An arginine on the rim of a phenylalanine-lined groove is the landmark of this site on Bcl-2-like protein 2, the target of a 94-residue helical minibinder.

Target sequence: ATPASAPDTRALVADFVGYKLRQKGYVCGAGPGEGPAADPLHQAMRAAGDEFETRFRRTFSDLAAQLHVTPGSAQQRFTQVSDELFQGGPNWGRLVAFFVFGAALCAESVNKEMEPLVGQVQEWMVAYLETRLADWIHSSGGWAEFTALYGDGALEEARRLREGNWASVRTVLTGAVALGALVTVGAFFASK

Starting binder sequence: MEELAAIFLLFMLFVQTGDMDMLADVVRMMERWLRKIERSRKGTRRQRRRLIRAARRALRILERARREGRRLTEREEDEMEDLFDEMYSIVSAQ

Predicted complex (target, then binder):
């Protein structure tokens, strides 16, 4: 455990949120999420999040707007959705959904001219990860395992495999997002 | 509202992955939520009826896919999207 481990969660959240805000045109210039991600973990989360939003992008944006977040209600809404999202137990897919949801709240906060909430949502994300999800993340191989499942073309290879037989995807990805992220032979058999 | 948001997020995961265990979780969450809204007295009688009808239709689509062990068709995905939009609209107006 090095000092980099604790800041890694914060850096990961900031990178992902910044990346998503830039995709929507809400942020320019230097800062988190700019350009190619130097950290393979950051790139893996970006790729997973992009894949997550592929089919329902417009409806998902409407979801955040329809929560009617206000400065006084935002934390409660964030926490309640997150608790429901993980009610069936954590897995990497639900973690990707968690990041995507948090970024969507940040985007809606900018859209409603409540930009100070962006930092607050990020703090709530970090706190949730480090308290409610930390044990599961650690026991599941840590962020290194996530990076292996979603990094360096893993999603592309898993997509090719999934297009032939999505039943195989279920077998391998108990406990992880099955974005076709059955990415290596080892990943196909990890849940057995 | 928070339950519905989580259900939609998990539904998106199912659509992307085809994971039948995920679909089972979505169905269970929808069933639980449906029972709650059936007991709720929030909203007008017409709003409650419309919400319950939309939720039951969504559940029927999901249950059919679960029984058949398959992903949703594109038509089913579009219908589910419309149903989620309708349910959100009703819940947010309460």
């Amino acid at each position: 455990a090095t000092p980099a481990s604790a800041p890694d969660t914060r850096a990961l959240v900031a990178d992902f949120v910044g990346y998503k805000l830039r995709q929507k045109g809400y942020v320019c210039g230097a800062g988190p999420g700019e350009g190619p991600a130097a950290d393979p973990l950051h790139q893996a989360m970006r790729a997973a999040g992009d894949e997550f939003e592929t089919r329902f992008r417009r409806t998902f944006s409407d979801l955040a707007a329809q929560l009617h977040v206000t400065p006084g209600s935002a934390q409660q809404r964030f926490t309640q959705v997150s608790d429901e999202l993980f009610q069936g137990g954590p897995n990497w897919g639900r973690l990707v959904a968690f990041f995507v949801f948090g970024a969507a709240l940040c985007a809606e906060s900018v859209n409603k001219e409540m930009e100070p909430l962006v930092g607050q949502v990020q703090e709530w994300m970090v706190a949730y990860l480090e308290t409610r999800l930390a044990d599961w993340i650690h026991s599941s191989g840590g962020w290194a395992e996530f990076t292996a499942l979603y990094g360096d073309g893993a999603l592309e290879e898993a997509r090719r495999l999934r297009e032939g037989n999505w039943a195989s995807v279920r077998t391998v990805l108990t406990g992880a997002v099955a974005l076709g992220a059955l990415v290596t032979v080892g990943a196909f058999f990890a849940s057995k | 509202m928070e339950e519905l948001a989580a259900i939609f997020l998990l539904f998106m995961l199912f659509v992307q992955t085809g994971d039948m265990d995920m679909l089972a979780d979505v169905v269970r969450m929808m069933e639980r939520w449906l029972r709650k809204i059936e007991r709720s007295r929030k909203g007008t009688r017409r709003q409650r009826r419309r919400l319950i009808r939309a939720a039951r239709r969504a559940l029927r689509i999901l249950e059919r896919a679960r029984r058949e062990g398959r992903r949703l068709t594109e038509r089913e995905e579009d219908e589910m999207e419309d149903l989620f939009d309708e349910m959100y609209s009703i819940v947010s107006a309460q």

All structures and outcomes here come from computed models of the interface, and none has been checked by experiment.

The binder's first helix lays Phe8, Leu9, Leu10, Met12 and Leu13 along the groove, among the target's Phe52, Phe56, Phe60, Leu85 and Phe101. Its second helix reaches the landmark, target Arg94, and its fourth runs past target Arg55, Thr59 and Gln66. Each variant is built on and compared with the incumbent, the best design so far.

What does p.Asp78Tyr do in the binder's fourth helix? It is predicted to impair binding. Aspartate forms a salt bridge with target Arg55, whereas the neutral tyrosine only grazes that residue, and binder Glu81 also loses its hydrogen bond to target Thr59. These polar losses probably account for the result, and the starting design stays.

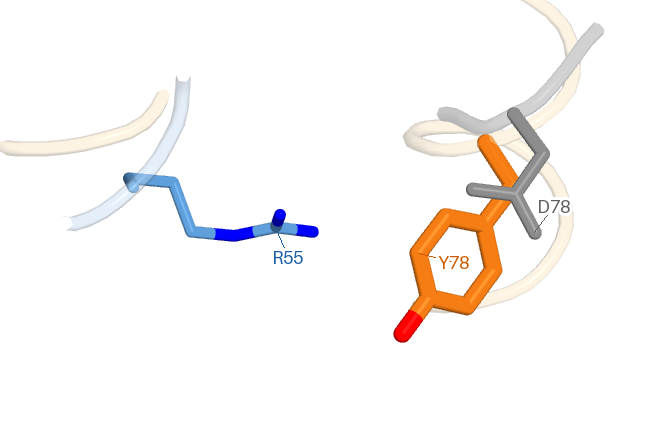
The p.Asp78Tyr substitution, with the old side chain in gray, the new one in orange and target Arg55 in blue. Throughout, dashed lines are the polar contacts of just the one model drawn; the description keeps to bonds found in a majority of the models.

How does p.Glu3Ala fare near the start of the first helix? The variant is inferior by the score and is dropped. Glutamate rests against target Glu84 despite their like charges. With alanine the binder shifts: its first residues meet target Ala190 and Ser191, and contacts with target Leu63, Leu67 and Gln80 disappear. The rearrangement may cost more than any relief from repulsion.

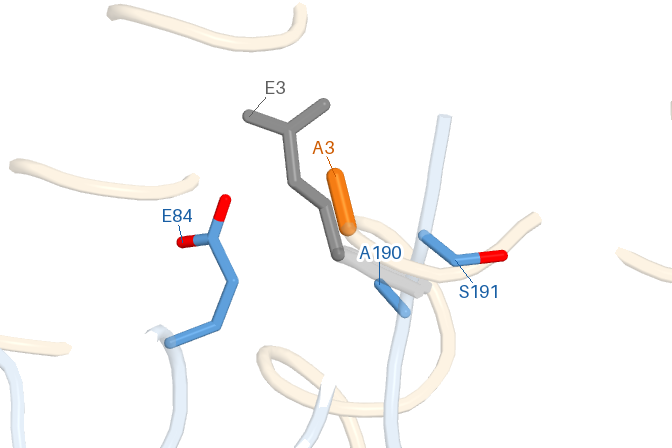
The site of p.Glu3Ala with target Glu84, Ala190 and Ser191.

What follows from p.Leu9Arg, midway along the first helix? Binding is predicted to be greatly impaired. Leucine nestles among target Phe52, Phe60 and Phe101, but with arginine the binder cannot be placed reliably. Burying a charge among aromatic rings with no acidic partner is the likely obstacle.

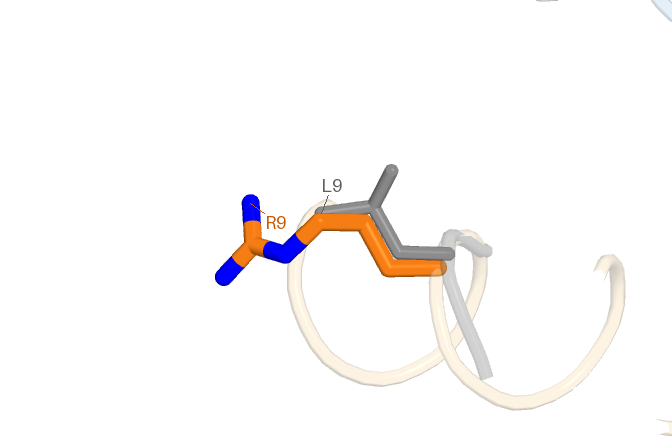
A view of p.Leu9Arg with the old binder laid onto the new pose and no target residue near enough to draw.

Does p.Thr17Tyr, toward the end of that helix, make a difference? It is inferior by the score. Threonine has no lasting partner, while tyrosine lies against target Arg162 and Leu173 and hydrogen-bonds to the arginine through its backbone. Elsewhere, some packing on target Glu84 and Thr59 is lost. This mixed exchange does not clearly explain the decline.

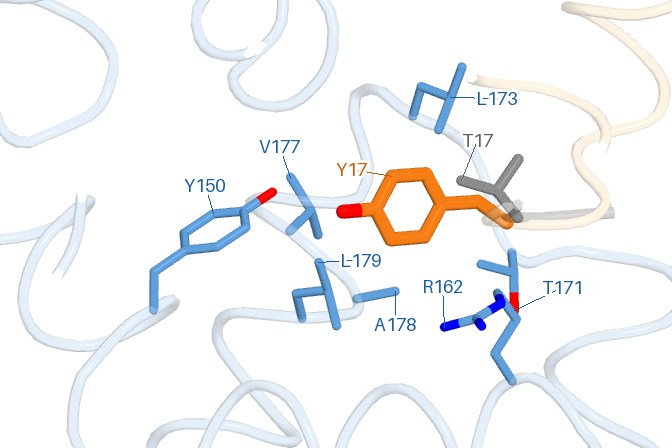
The p.Thr17Tyr substitution amid target residues including Arg162, Thr171 and Leu173.

What is the effect of p.Leu9Val? The variant is far inferior by the score, so the starting design remains the incumbent. Leucine's fit among the target's phenylalanines gives way to an uncertain binding position. Valine is shorter and branches next to the backbone, so it may underfill the pocket and suit the helix less well.

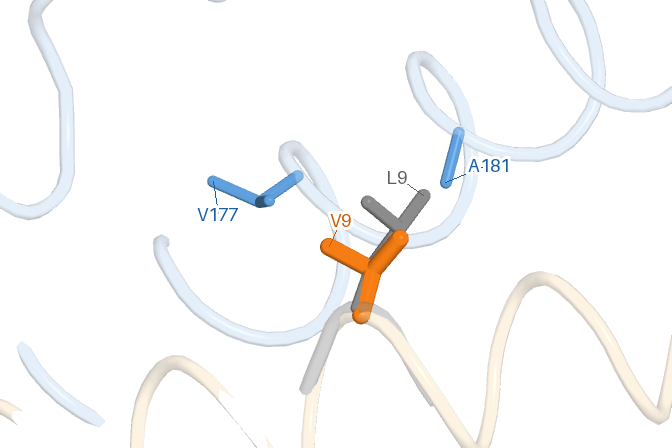
A view of p.Leu9Val with the old binder laid onto the new pose, showing target Val177 and Ala181.

What is the effect of p.Leu9Met? It is predicted to improve binding greatly, and this variant becomes the incumbent. Methionine touches the same target Phe52, Phe60 and Phe101 as leucine. Elsewhere, binder Arg32 and Asp85 gain salt bridges to target Glu84 and Arg58 respectively, and binder Ser92 hydrogen-bonds to target Gln66. A long, flexible, uncharged side chain may fill the pocket in a way that lets the neighboring helices settle.

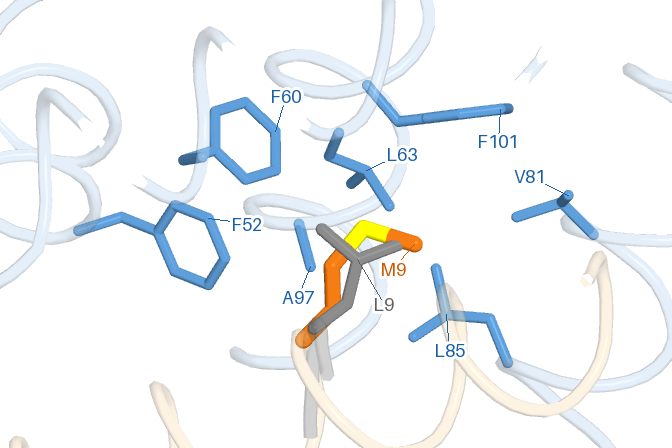
The p.Leu9Met substitution among target Phe52, Phe60, Leu63, Val81, Leu85, Ala97 and Phe101.

How does the design respond to p.Tyr88Phe in the fourth helix? It is slightly superior by the score, and the substitution is carried forward. The ring keeps its contacts with target Leu63 and Gln66 and adds Thr59. Shedding the hydroxyl plausibly lets it sit more snugly on this partly nonpolar patch.

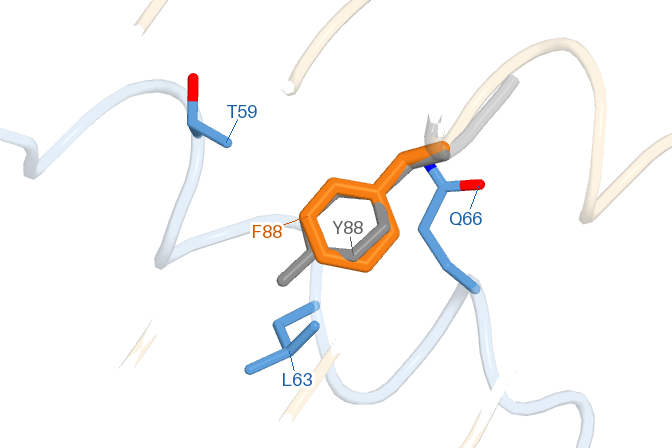
The site of p.Tyr88Phe with target Thr59, Leu63 and Gln66.

What comes of p.Arg28Lys in the second helix? Predicted binding is essentially unchanged, and the incumbent stays. Arginine only brushes target Gln87 and Gly88, and lysine finds no regular partner. Exchanging one positive side chain for another seems to matter little at this fringe.

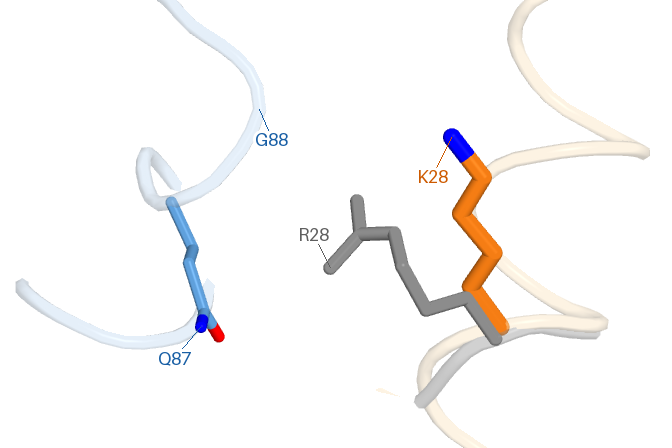
The p.Arg28Lys substitution near target Gln87 and Gly88.

What happens with p.Met1Tyr at the binder's amino terminus? It is predicted to impair binding severely and is discarded. Like methionine, tyrosine leans on target Gln66 and Leu67, and it adds a hydrogen bond to the backbone of target Leu63. However, binder Glu2, Glu3 and Met9 lose their packing against target Gln80, Glu84 and Leu85 respectively. The rigid ring may disturb the seating of the first helix.

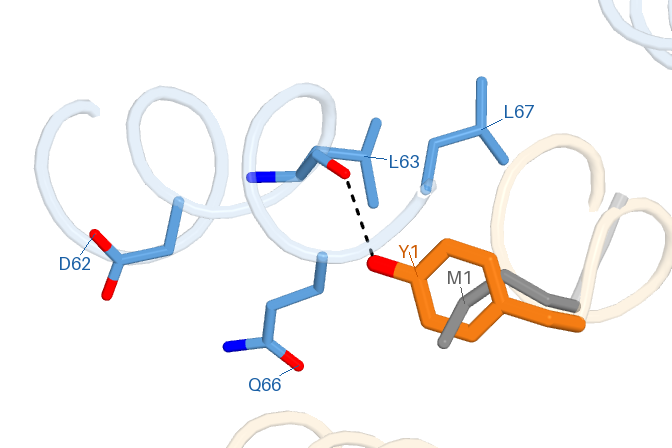
The site of p.Met1Tyr with target Asp62, Leu63, Gln66 and Leu67.

Where does p.Gln16Leu, in the first helix, leave the design? It is about level with the incumbent by the score and is not adopted. Leucine preserves glutamine's contact with target Glu51 and also reaches target Arg170 and Leu173, while binder Met9 parts from target Leu85. The added contacts outside the groove appear to bring no net benefit.

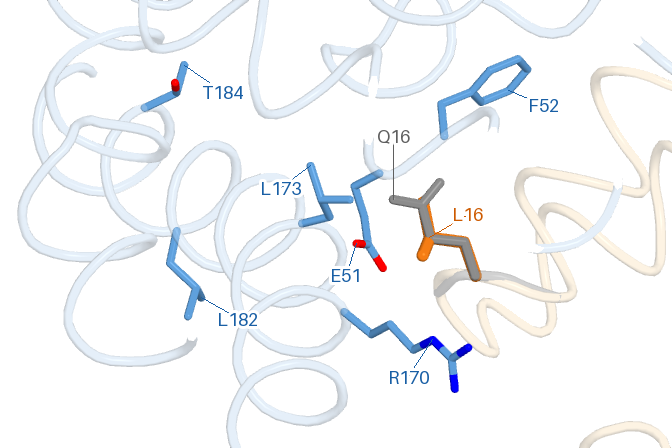
The p.Gln16Leu substitution with target residues including Glu51, Phe52, Arg170 and Leu173.

How does p.Glu74Tyr in the fourth helix compare? Predicted binding hardly moves, so glutamate stays. It makes only glancing contact with target Arg55, and tyrosine holds on to nothing consistently, which suggests a peripheral position. The salt bridge from binder Asp78 to target Arg55 also lapses without an evident net cost.

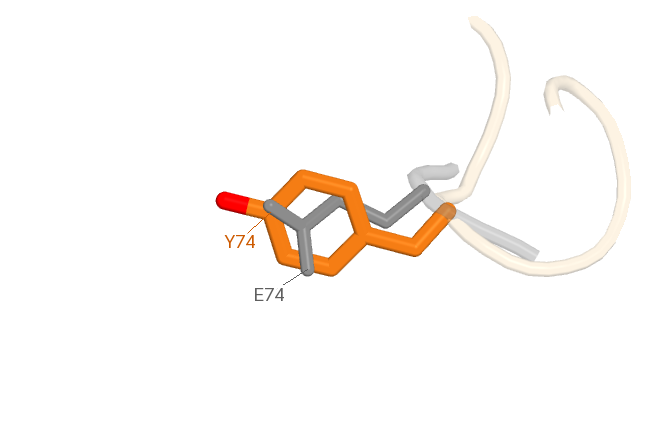
The site of p.Glu74Tyr, with no target residue close enough to draw.

What does p.Leu10Trp do in the first helix? The variant is far inferior by the score and is rejected. Leucine fits against target Leu85 and Arg94, whereas tryptophan leaves the complex without a dependable arrangement. There is probably too little room for its bulky double ring.

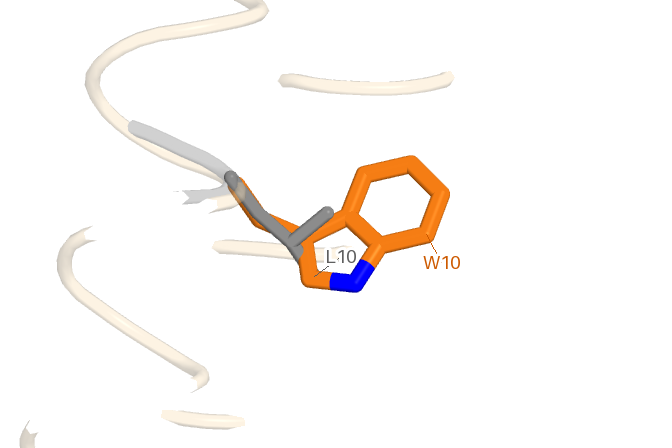
A view of p.Leu10Trp with the old binder laid onto the new pose and no target residue within drawing range.

What results from p.Met12Leu in the same helix? It is predicted to impair binding, so methionine is retained. Methionine spans target Phe52, Phe56 and Phe60, but leucine misses Phe60, and the bridge from binder Arg32 to target Glu84 is lost. As at binder position 9, an unbranched chain seems better able to reach between the rings.

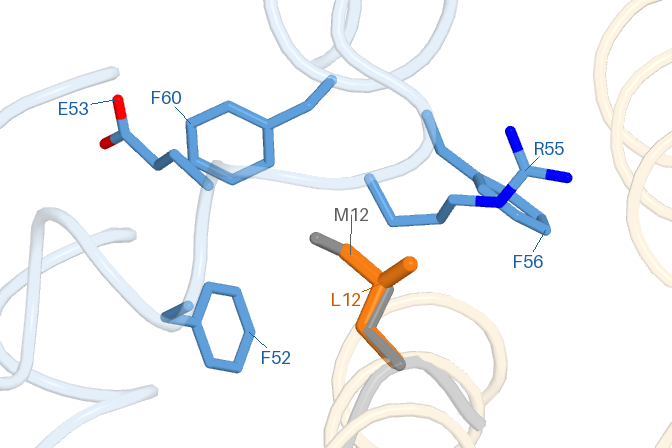
The p.Met12Leu substitution with target Phe52, Glu53, Arg55, Phe56 and Phe60.

How does p.Met22Glu fare in the second helix? Slightly superior by the score, it becomes the incumbent. Methionine merely rests against target Arg94, while glutamate forms a salt bridge with it and a hydrogen bond to target Asn91. Matching this polar, positive rim with an acid likely explains the small gain.

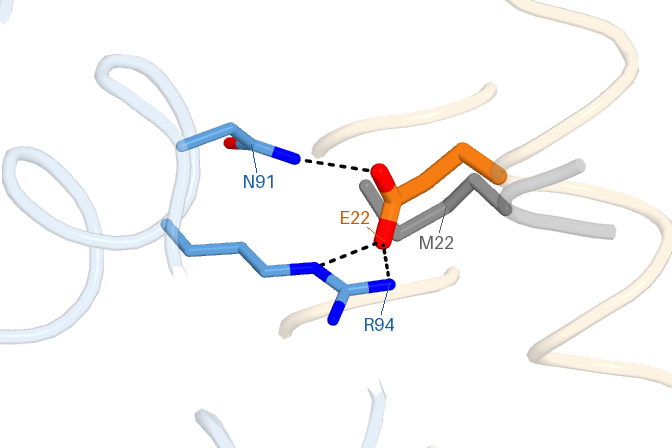
The site of p.Met22Glu with target Asn91 and Arg94.

Does p.Glu81Asp in the fourth helix alter the prediction? The variant scores about the same and is not kept. Glutamate bridges to target Arg55 and Arg58. The shorter aspartate gives up those bridges but still touches target Phe56 and hydrogen-bonds to target Thr59. Such bridges may be worth little here, or new contacts from binder Arg71 to target Ala187 and Ala190 may compensate.

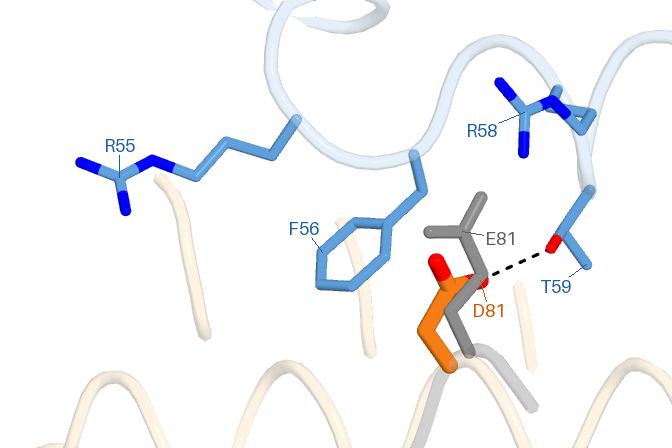
The p.Glu81Asp substitution with target Arg55, Phe56, Arg58 and Thr59.

What comes of p.Phe8Leu in the first helix? Binding is predicted to stay much as it is, and the incumbent stands. Phenylalanine lies against target Phe56, Thr59 and Phe60, and leucine retains Thr59 and Phe60. A smaller nonpolar side chain apparently suffices here.

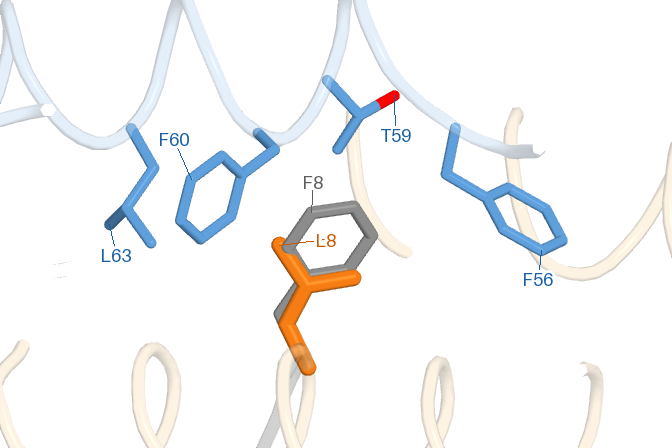
The site of p.Phe8Leu with target Phe56, Thr59, Phe60 and Leu63.

The best design overall is p.Leu9Met/p.Met22Glu/p.Tyr88Phe. It is far superior to the start by the score, and its interface is predicted with confidence.

Final binder sequence: MEELAAIFMLFMLFVQTGDMDELADVVRMMERWLRKIERSRKGTRRQRRRLIRAARRALRILERARREGRRLTEREEDEMEDLFDEMFSIVSAQ

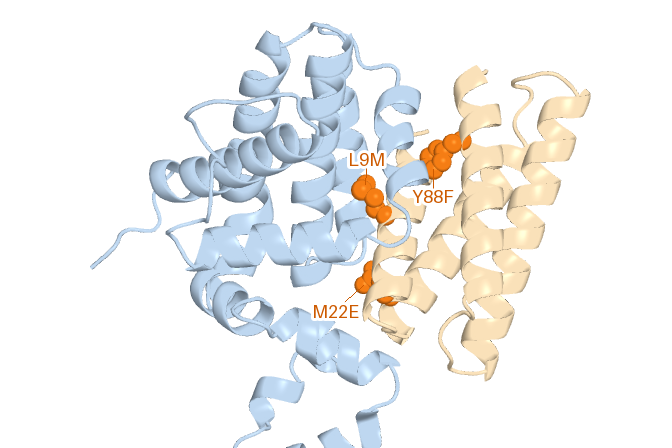
The whole final complex, with the target in pale blue, the binder in pale orange and the side chains of p.Leu9Met/p.Met22Glu/p.Tyr88Phe as orange spheres.

Against this target, the predictions favor a helix whose nonpolar face closely matches the aromatic groove. Binder position 9 is especially sensitive: methionine does far better than leucine, while arginine and valine do far worse. Methionine is also preferred to leucine at position 12, and leucine to tryptophan at position 10, whereas position 8 accepts either phenylalanine or leucine.

Around that core, the predictions modestly favor phenylalanine at binder position 88, beside target Leu63, and glutamate at position 22, facing target Asn91 and Arg94. They also favor keeping binder Asp78 opposite target Arg55, although not every salt bridge on that rim appears necessary. They argue against charge or a short branched side chain in the central pocket, tryptophan's bulk beside it, alanine at binder position 3 and tyrosine at binder positions 1, 17 and 78. New contacts at the margins do not by themselves improve predicted binding.